# Mutations in a minibinder against a Holliday junction resolvase

The target was the Holliday junction resolvase from Bacillales.

Target sequence: MIEFTVYGEPVAQGRPRFSSKNGIVTVRDPAKSKDFKHYVKMVASQNKPPQLFEGPLKLEIIVYKATLKSFSKKKLQQAEEGKLRPITKPDVDNYAKGIKDALKSVVWKDDSQVVDLVVRKYYSQTPRVIVKVTEME

Starting binder sequence: QEAAEGFDELLQLFKRMLKRGMLSKIYIQQFKQQFKELEKQVFKEVATGASKDPARDLKMLAEGQAEEKKEIAKAEAQ

All structures and changes in binding described here were computed by a model, and none was measured.

Design 1. Relative to the starting binder, which served as the first template, mutating tyrosine 27 to valine and glutamine 30 to histidine was predicted to disfavor complex formation. Tyr27 had hydrogen-bonded to the backbone of target Glu9, and Gln30 to the backbone of target Thr5 and Tyr7 as well as to Tyr39. Val27 rested against target Tyr7 and Tyr39, while His30 only grazed the surface. Binder Glu9 also lost its contacts with target His38 and Met42. The missing hydrogen bonds probably mattered, although neither mutation could be blamed alone.

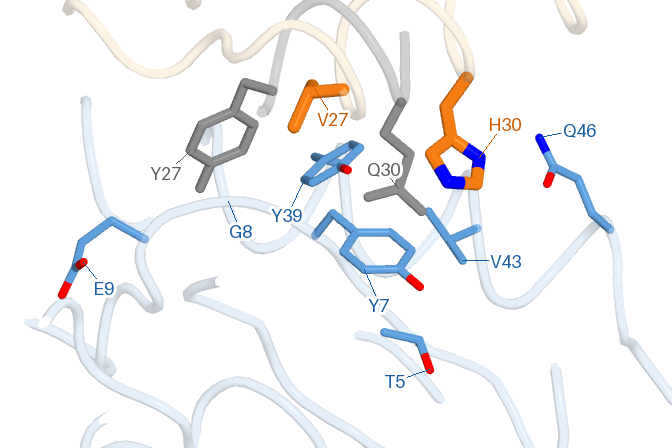
Tyrosine 27 to valine and glutamine 30 to histidine, with old side chains in gray, new ones in orange, and target residues, including Thr5, Tyr7, Glu9 and Tyr39, in blue. Throughout, dashed lines are the polar contacts of just the one model drawn; only those that persist from model to model count as bonds in the text.

Design 2. Mutating methionine 22 to arginine in the binder was expected to lower affinity sharply. From the loop between helices 1 and 2, Met22 had lain against target Lys32 and Asp35. Arg22 found no lasting partner, and binder Glu9 again lost hold of target His38 and Met42. A positive charge near Asp35 was apparently no substitute for the packing of methionine.

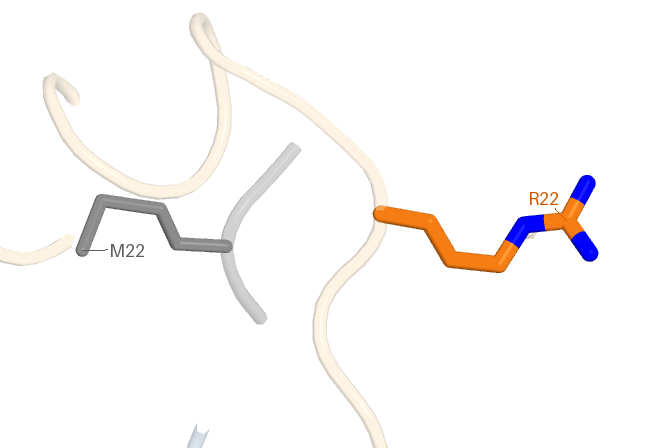
Methionine 22 to arginine, with the old binder laid onto the new pose and no target residue near enough to be drawn.

Design 3. With glutamine 30 mutated to lysine, predicted binding was severely compromised. The Gln30 amide had linked the backbone of the target strand at Thr5 and Tyr7 to Tyr39 on the target helix. The variant could not be placed reliably on the target. An amide both donates and accepts hydrogen bonds, whereas the charged tip of lysine only donates, so lysine probably could not sustain that network.

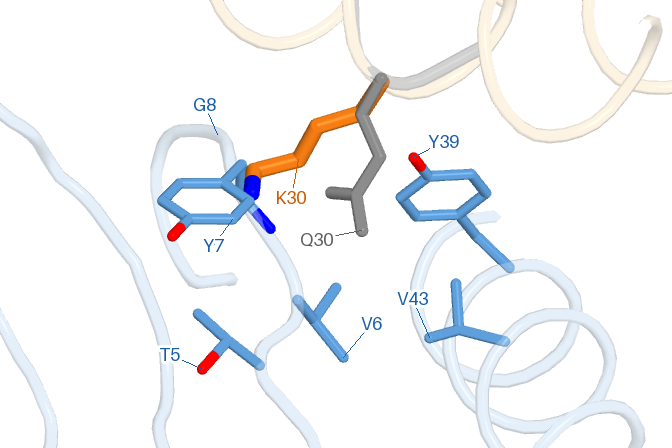
Glutamine 30 to lysine, laid onto the template's pose, near target Thr5, Val6, Tyr7 and Tyr39.

Design 4. When leucine 13 was mutated to tyrosine, computed binding fell steeply. Leu13, on helix 1, had nestled among Asp35, His38 and Tyr39 of the target helix. No dependable arrangement of the complex emerged with tyrosine, which suggested that a long, rigid ring with a polar tip was ill suited to the space leucine had filled.

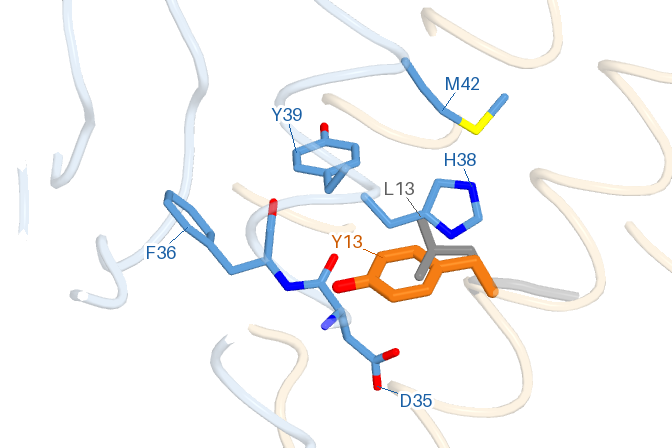
Leucine 13 to tyrosine, laid onto the template's pose, near target Asp35, His38 and Tyr39.

Design 5. For the binder carrying methionine 17 to tryptophan, modelled association was strongly disfavored relative to the template. Met17, a turn beyond Leu13 on helix 1, had leaned against target Asp35. The variant's position on the target was uncertain, so its contacts could not be read. The bulky indole may have been unable to follow the path of a slender, flexible methionine.

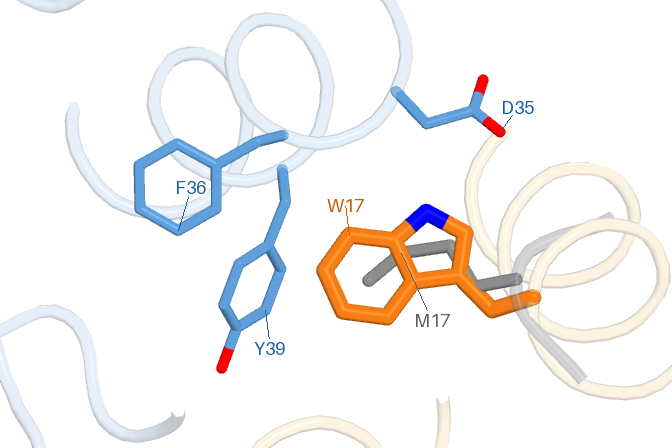
Methionine 17 to tryptophan, with target Asp35, Phe36 and Tyr39.

Design 6. Relative to the template, leucine 10 to valine seemed to disfavor formation of the predicted complex. Either side chain reached target Met42 from helix 1, but the surrounding contacts shifted. Binder Phe31 gained Met42 as binder Glu9 lost it, and Gln30 gave up its packing with target Val6 and its hydrogen bond to the Thr5 backbone. The shorter, branched valine may have seated the binder less well.

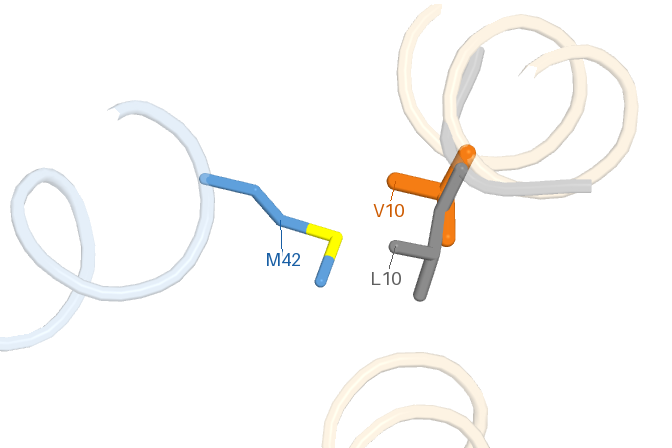
Leucine 10 to valine, beside target Met42.

Design 7. Mutating glutamine 30 to valine was expected to lower affinity greatly, and no credible binding geometry was found. Valine has neither the reach nor the polar group with which Gln30 had bonded to target Thr5, Tyr7 and Tyr39. Taken with the lysine result, this suggested that the site on helix 2 needed both the length and the amide of glutamine.

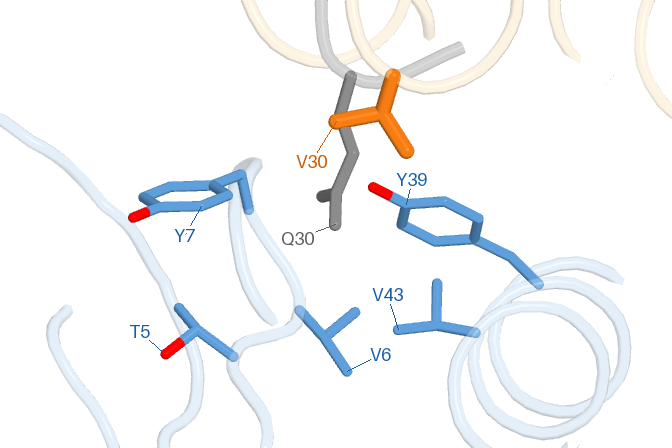
Glutamine 30 to valine, with target Thr5, Val6, Tyr7, Tyr39 and Val43.

Design 8. With glutamate 37 mutated to asparagine, predicted binding was improved. Both side chains, farther along helix 2, only brushed target Gln46, so the contacts did not explain the gain. Removing a negative charge from the rim of the interface may have helped. This design became the template.

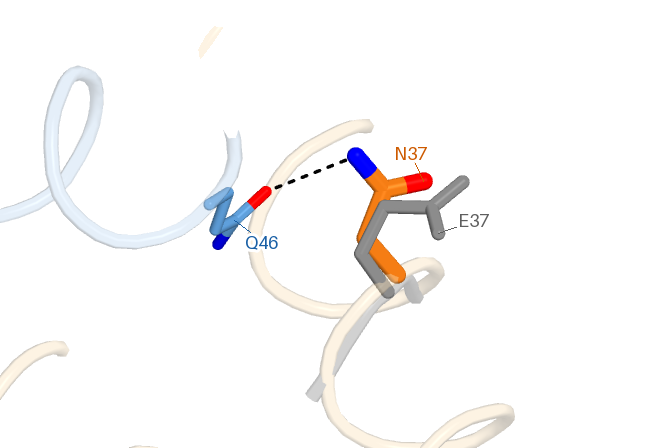
Glutamate 37 to asparagine, beside target Gln46.

Design 9. When glutamate 2 to serine and glycine 6 to methionine were applied together, computed binding went up. Binder residue 2 made no persistent contact in either form. Gly6 had scarcely reached target Met42, whereas Met6 packed against it. Methionine adds nonpolar surface and favors a helix more than glycine does, but its contribution was not separated from that of Ser2. Both mutations joined Asn37 in the template.

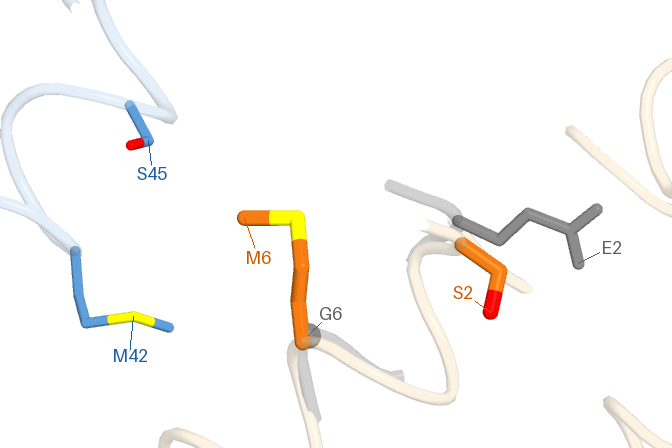
Glycine 6 to methionine and glutamate 2 to serine, with target Met42 and Ser45.

Design 10. For the binder carrying methionine 17 to lysine, predicted association was heavily disfavored. Because Met17 had touched target Asp35, a salt bridge might have seemed within reach, yet the model could not settle on a complex. As tryptophan had also fared badly, the position appeared to call for a side chain both slim and uncharged.

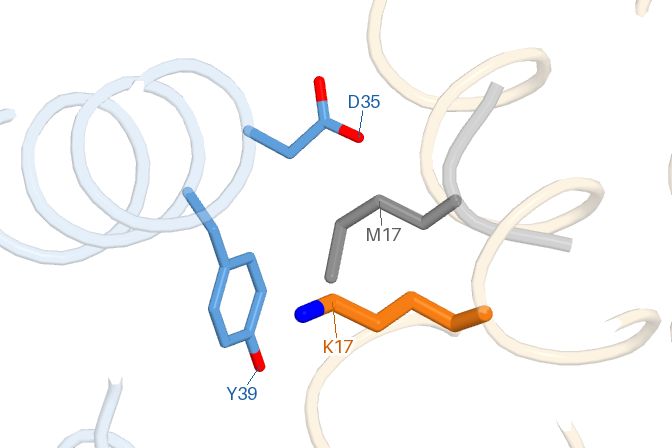
Methionine 17 to lysine, with target Asp35 and Tyr39.

Design 11. Relative to the template, arginine 16 to histidine was predicted to disfavor complex formation strongly. From helix 1, Arg16 had formed a salt bridge with target Asp35 and a hydrogen bond with His38. His16 kept neither and merely skimmed Asp35, although binder Arg20 gained packing there. Histidine is shorter and mostly neutral, and probably could not supply the reach or charge of arginine.

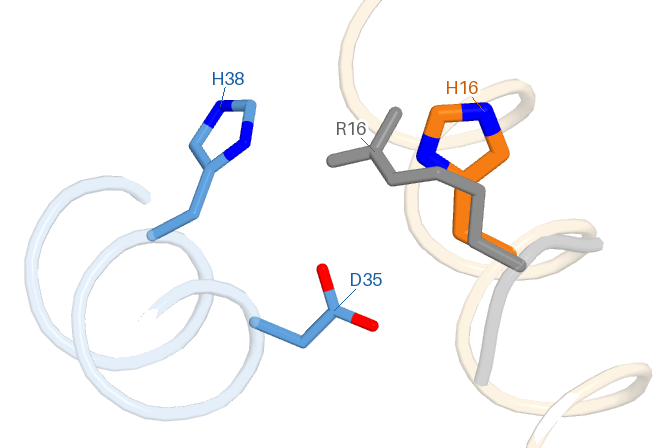
Arginine 16 to histidine, with target Asp35 and His38.

Design 12. Mutating phenylalanine 31 to leucine was expected to lower affinity markedly. Both residues met target Tyr39 from helix 2. Elsewhere, binder Met6 parted from target Met42 and Met17 from target Asp35, while Tyr27 gained target Tyr7. These shifts only partly explained so large a loss; the aromatic ring may have fitted Tyr39 better or helped to brace the binder's helices.

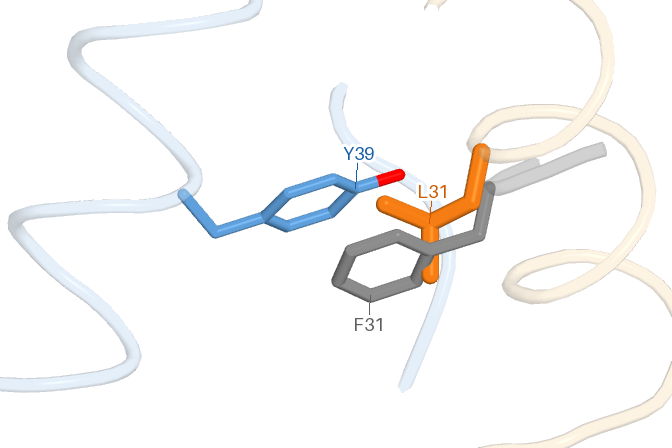
Phenylalanine 31 to leucine, beside target Tyr39.

Design 13. With leucine 13 mutated to arginine and glutamine 34 to phenylalanine, predicted binding was badly compromised. In the template, Leu13 sat against target Asp35, His38 and Tyr39, and Gln34 hydrogen-bonded to target Gln46. The variant had no trustworthy placement. Crowding a long, charged residue into position 13 was a plausible cause, given the earlier tyrosine result, but Phe34 could also have contributed.

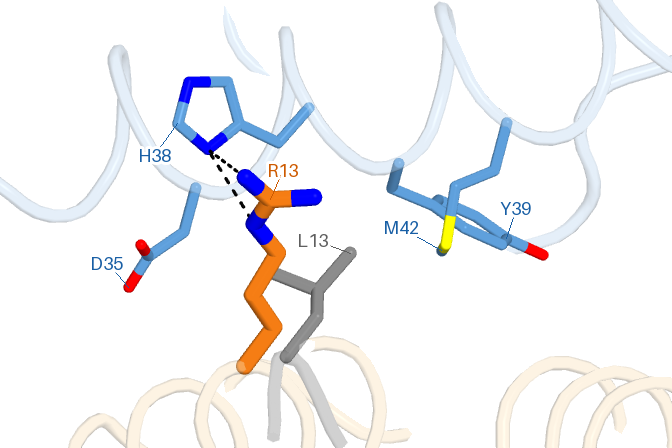
Leucine 13 to arginine, with target Asp35, His38, Tyr39 and Met42.

Design 14. When methionine 22 to valine and tyrosine 27 to tryptophan were applied, computed binding dropped sharply. Val22 did not retain the loop's contacts with target Lys32 and Asp35. Trp27 lay against target Val6, Phe36 and Tyr39 but lacked the tyrosine's hydrogen bond to the backbone of target Glu9, and binder Ile26 lost target Pro127. Each mutation removed an interaction, so either or both could have been responsible.

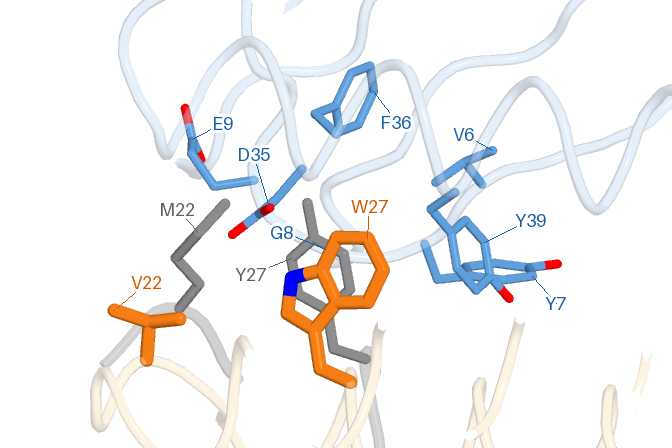
Tyrosine 27 to tryptophan and methionine 22 to valine, with target residues including Val6, Glu9, Asp35, Phe36 and Tyr39.

Design 15. For the binder carrying glutamine 34 to leucine, modelled association was favored over the template. Gln34 had offered a hydrogen bond to target Gln46. Leu34 packed against both Val43 and Gln46, with a backbone hydrogen bond to the latter. Binder Met17, Tyr27 and Asn37 gained packing with target Tyr39, Phe36 and Gln46, respectively, although Met6 loosened from Met42. A nonpolar side chain seemed to suit the surface around Val43, and Leu34 was carried into the template.

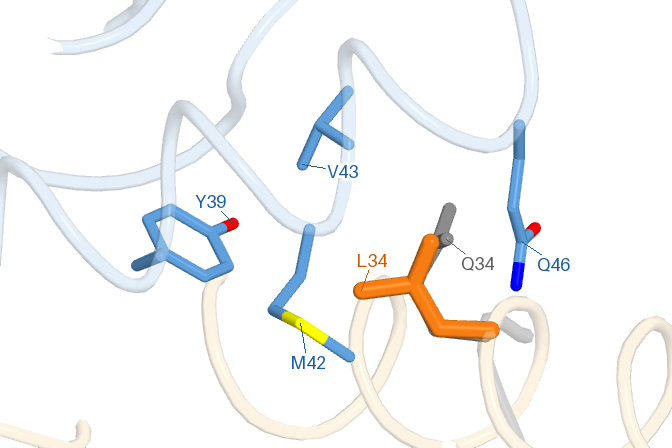
Glutamine 34 to leucine, with target Tyr39, Met42, Val43 and Gln46.

Design 16. Relative to this new template, leucine 34 to glutamate seemed to disfavor formation of the predicted complex. Glu34 still touched target Val43, but both it and Asn37 lost their grip on Gln46. New contacts from binder Met6 to target Met42 and from Leu38 to target Gln46 did not compensate. Shedding water from a carboxylate beside nonpolar Val43 was probably costly.

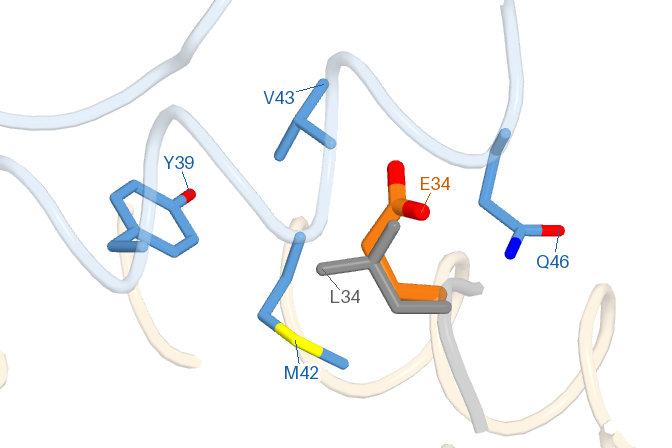
Leucine 34 to glutamate, with target Tyr39, Met42, Val43 and Gln46.

Design 17. Mutating methionine 6 to valine and tyrosine 27 to tryptophan was expected to lower affinity greatly. Val6 packed against target Met42, which Met6 had by now only grazed. Trp27 kept the tyrosine's packing partners, but its hydrogen bond went to the target backbone at Tyr7 instead of Glu9. Binder Gln30 lost packing with target Val6 and Tyr39, and Met17 with Asp35. The larger ring may have disturbed its neighbors, though its effect was not isolated.

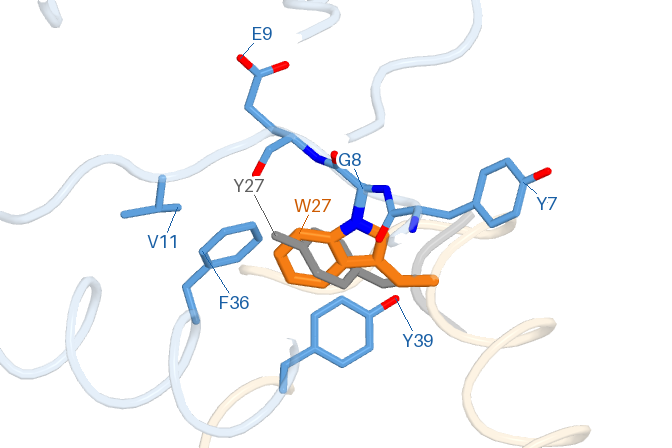
Tyrosine 27 to tryptophan, with target Tyr7, Gly8, Glu9, Val11, Phe36 and Tyr39.

Design 18. With asparagine 37 mutated to histidine, predicted binding was essentially untouched. In this template Asn37 both packed against target Gln46 and hydrogen-bonded to it. His37 kept only the packing, and binder Gln30 lost contact with target Val6. A hydrogen bond at the rim, where water competes, was perhaps worth little. The template retained Asn37.

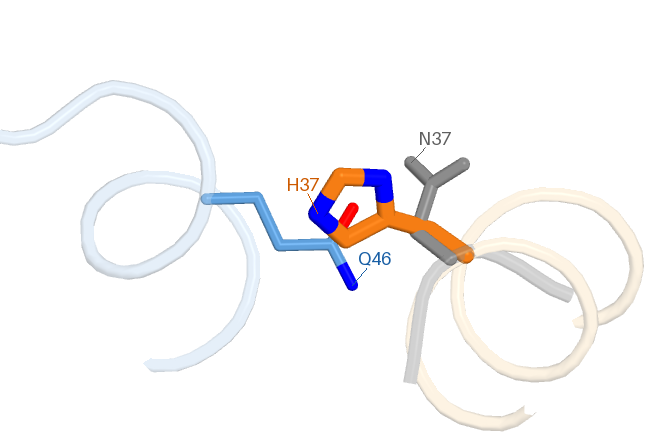
Asparagine 37 to histidine, beside target Gln46.

Design 19. When tyrosine 27 to tryptophan and glutamine 30 to tyrosine were applied, computed binding fell far below that of the template. Trp27 exchanged the bond to the backbone of target Glu9 for bonds to the Tyr7 backbone and Tyr39. Tyr30 still bonded to the backbone of target Thr5, but no longer to Tyr7 or Tyr39. Binder Met17, Ile26 and Leu34 lost packing with target Asp35, Tyr7 and Gln46, respectively. The enlarged side chains seemed to find partners at the expense of the wider fit.

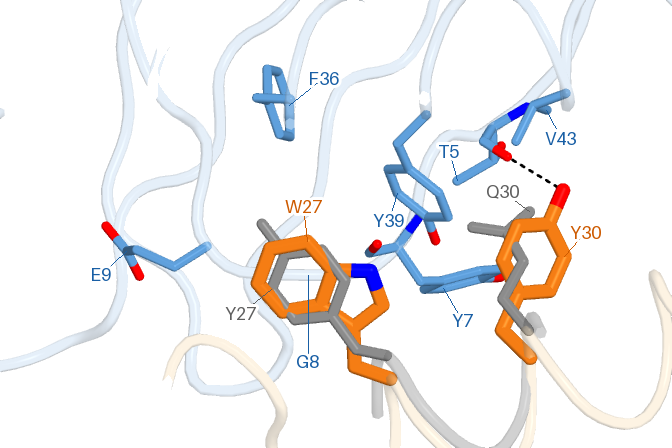
Tyrosine 27 to tryptophan and glutamine 30 to tyrosine, with target residues including Thr5, Tyr7, Glu9 and Tyr39.

The best binder overall was design 15, which was predicted to bind far better than the starting sequence, with a confidently modelled interface. It carried glutamate 2 to serine, glycine 6 to methionine, glutamine 34 to leucine and glutamate 37 to asparagine.

Final binder sequence: QSAAEMFDELLQLFKRMLKRGMLSKIYIQQFKQLFKNLEKQVFKEVATGASKDPARDLKMLAEGQAEEKKEIAKAEAQ

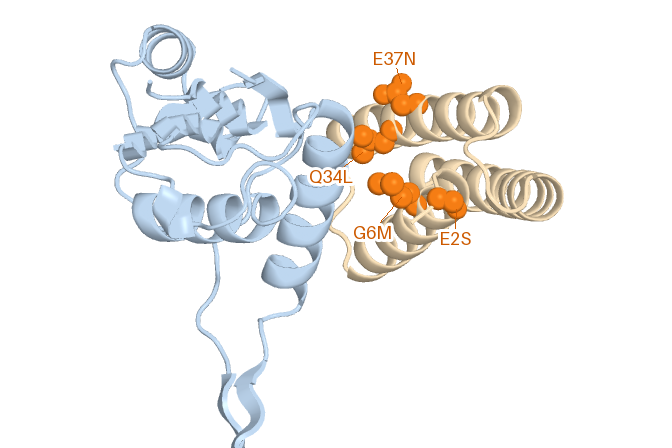
The whole final complex, with the target in pale blue, the binder in pale orange, and side chains that differ from the start as orange spheres.

The predictions favored a binder that covered the target helix from Ala31 to Gln46 while hydrogen-bonding to the backbone of the adjacent strand and loop. On binder helix 1, they favored leucine at position 10 against target Met42, leucine at 13 among Asp35, His38 and Tyr39, and a slim, uncharged methionine at 17. Binder Arg16 and Arg20 answered the charge of target Asp35, and methionine was preferred at loop position 22, beside target Lys32.

On binder helix 2, the predictions favored Tyr27 and Gln30 for bonds to the target backbone, with the clearer evidence for Gln30, along with an aromatic Phe31 against target Tyr39 and a nonpolar Leu34 against Val43. At position 37, asparagine was preferred to glutamate, and histidine served about as well. Ser2 and Met6 were supported only as a pair. The changes to avoid, by these predictions, were new positive charges at 17, 22 or 30, a negative charge at 34, bulky rings at 13 or 17, and smaller side chains at 10, 16, 30 or 31. Tryptophan at 27 was also suspect, since every combination containing it fared far worse than its template.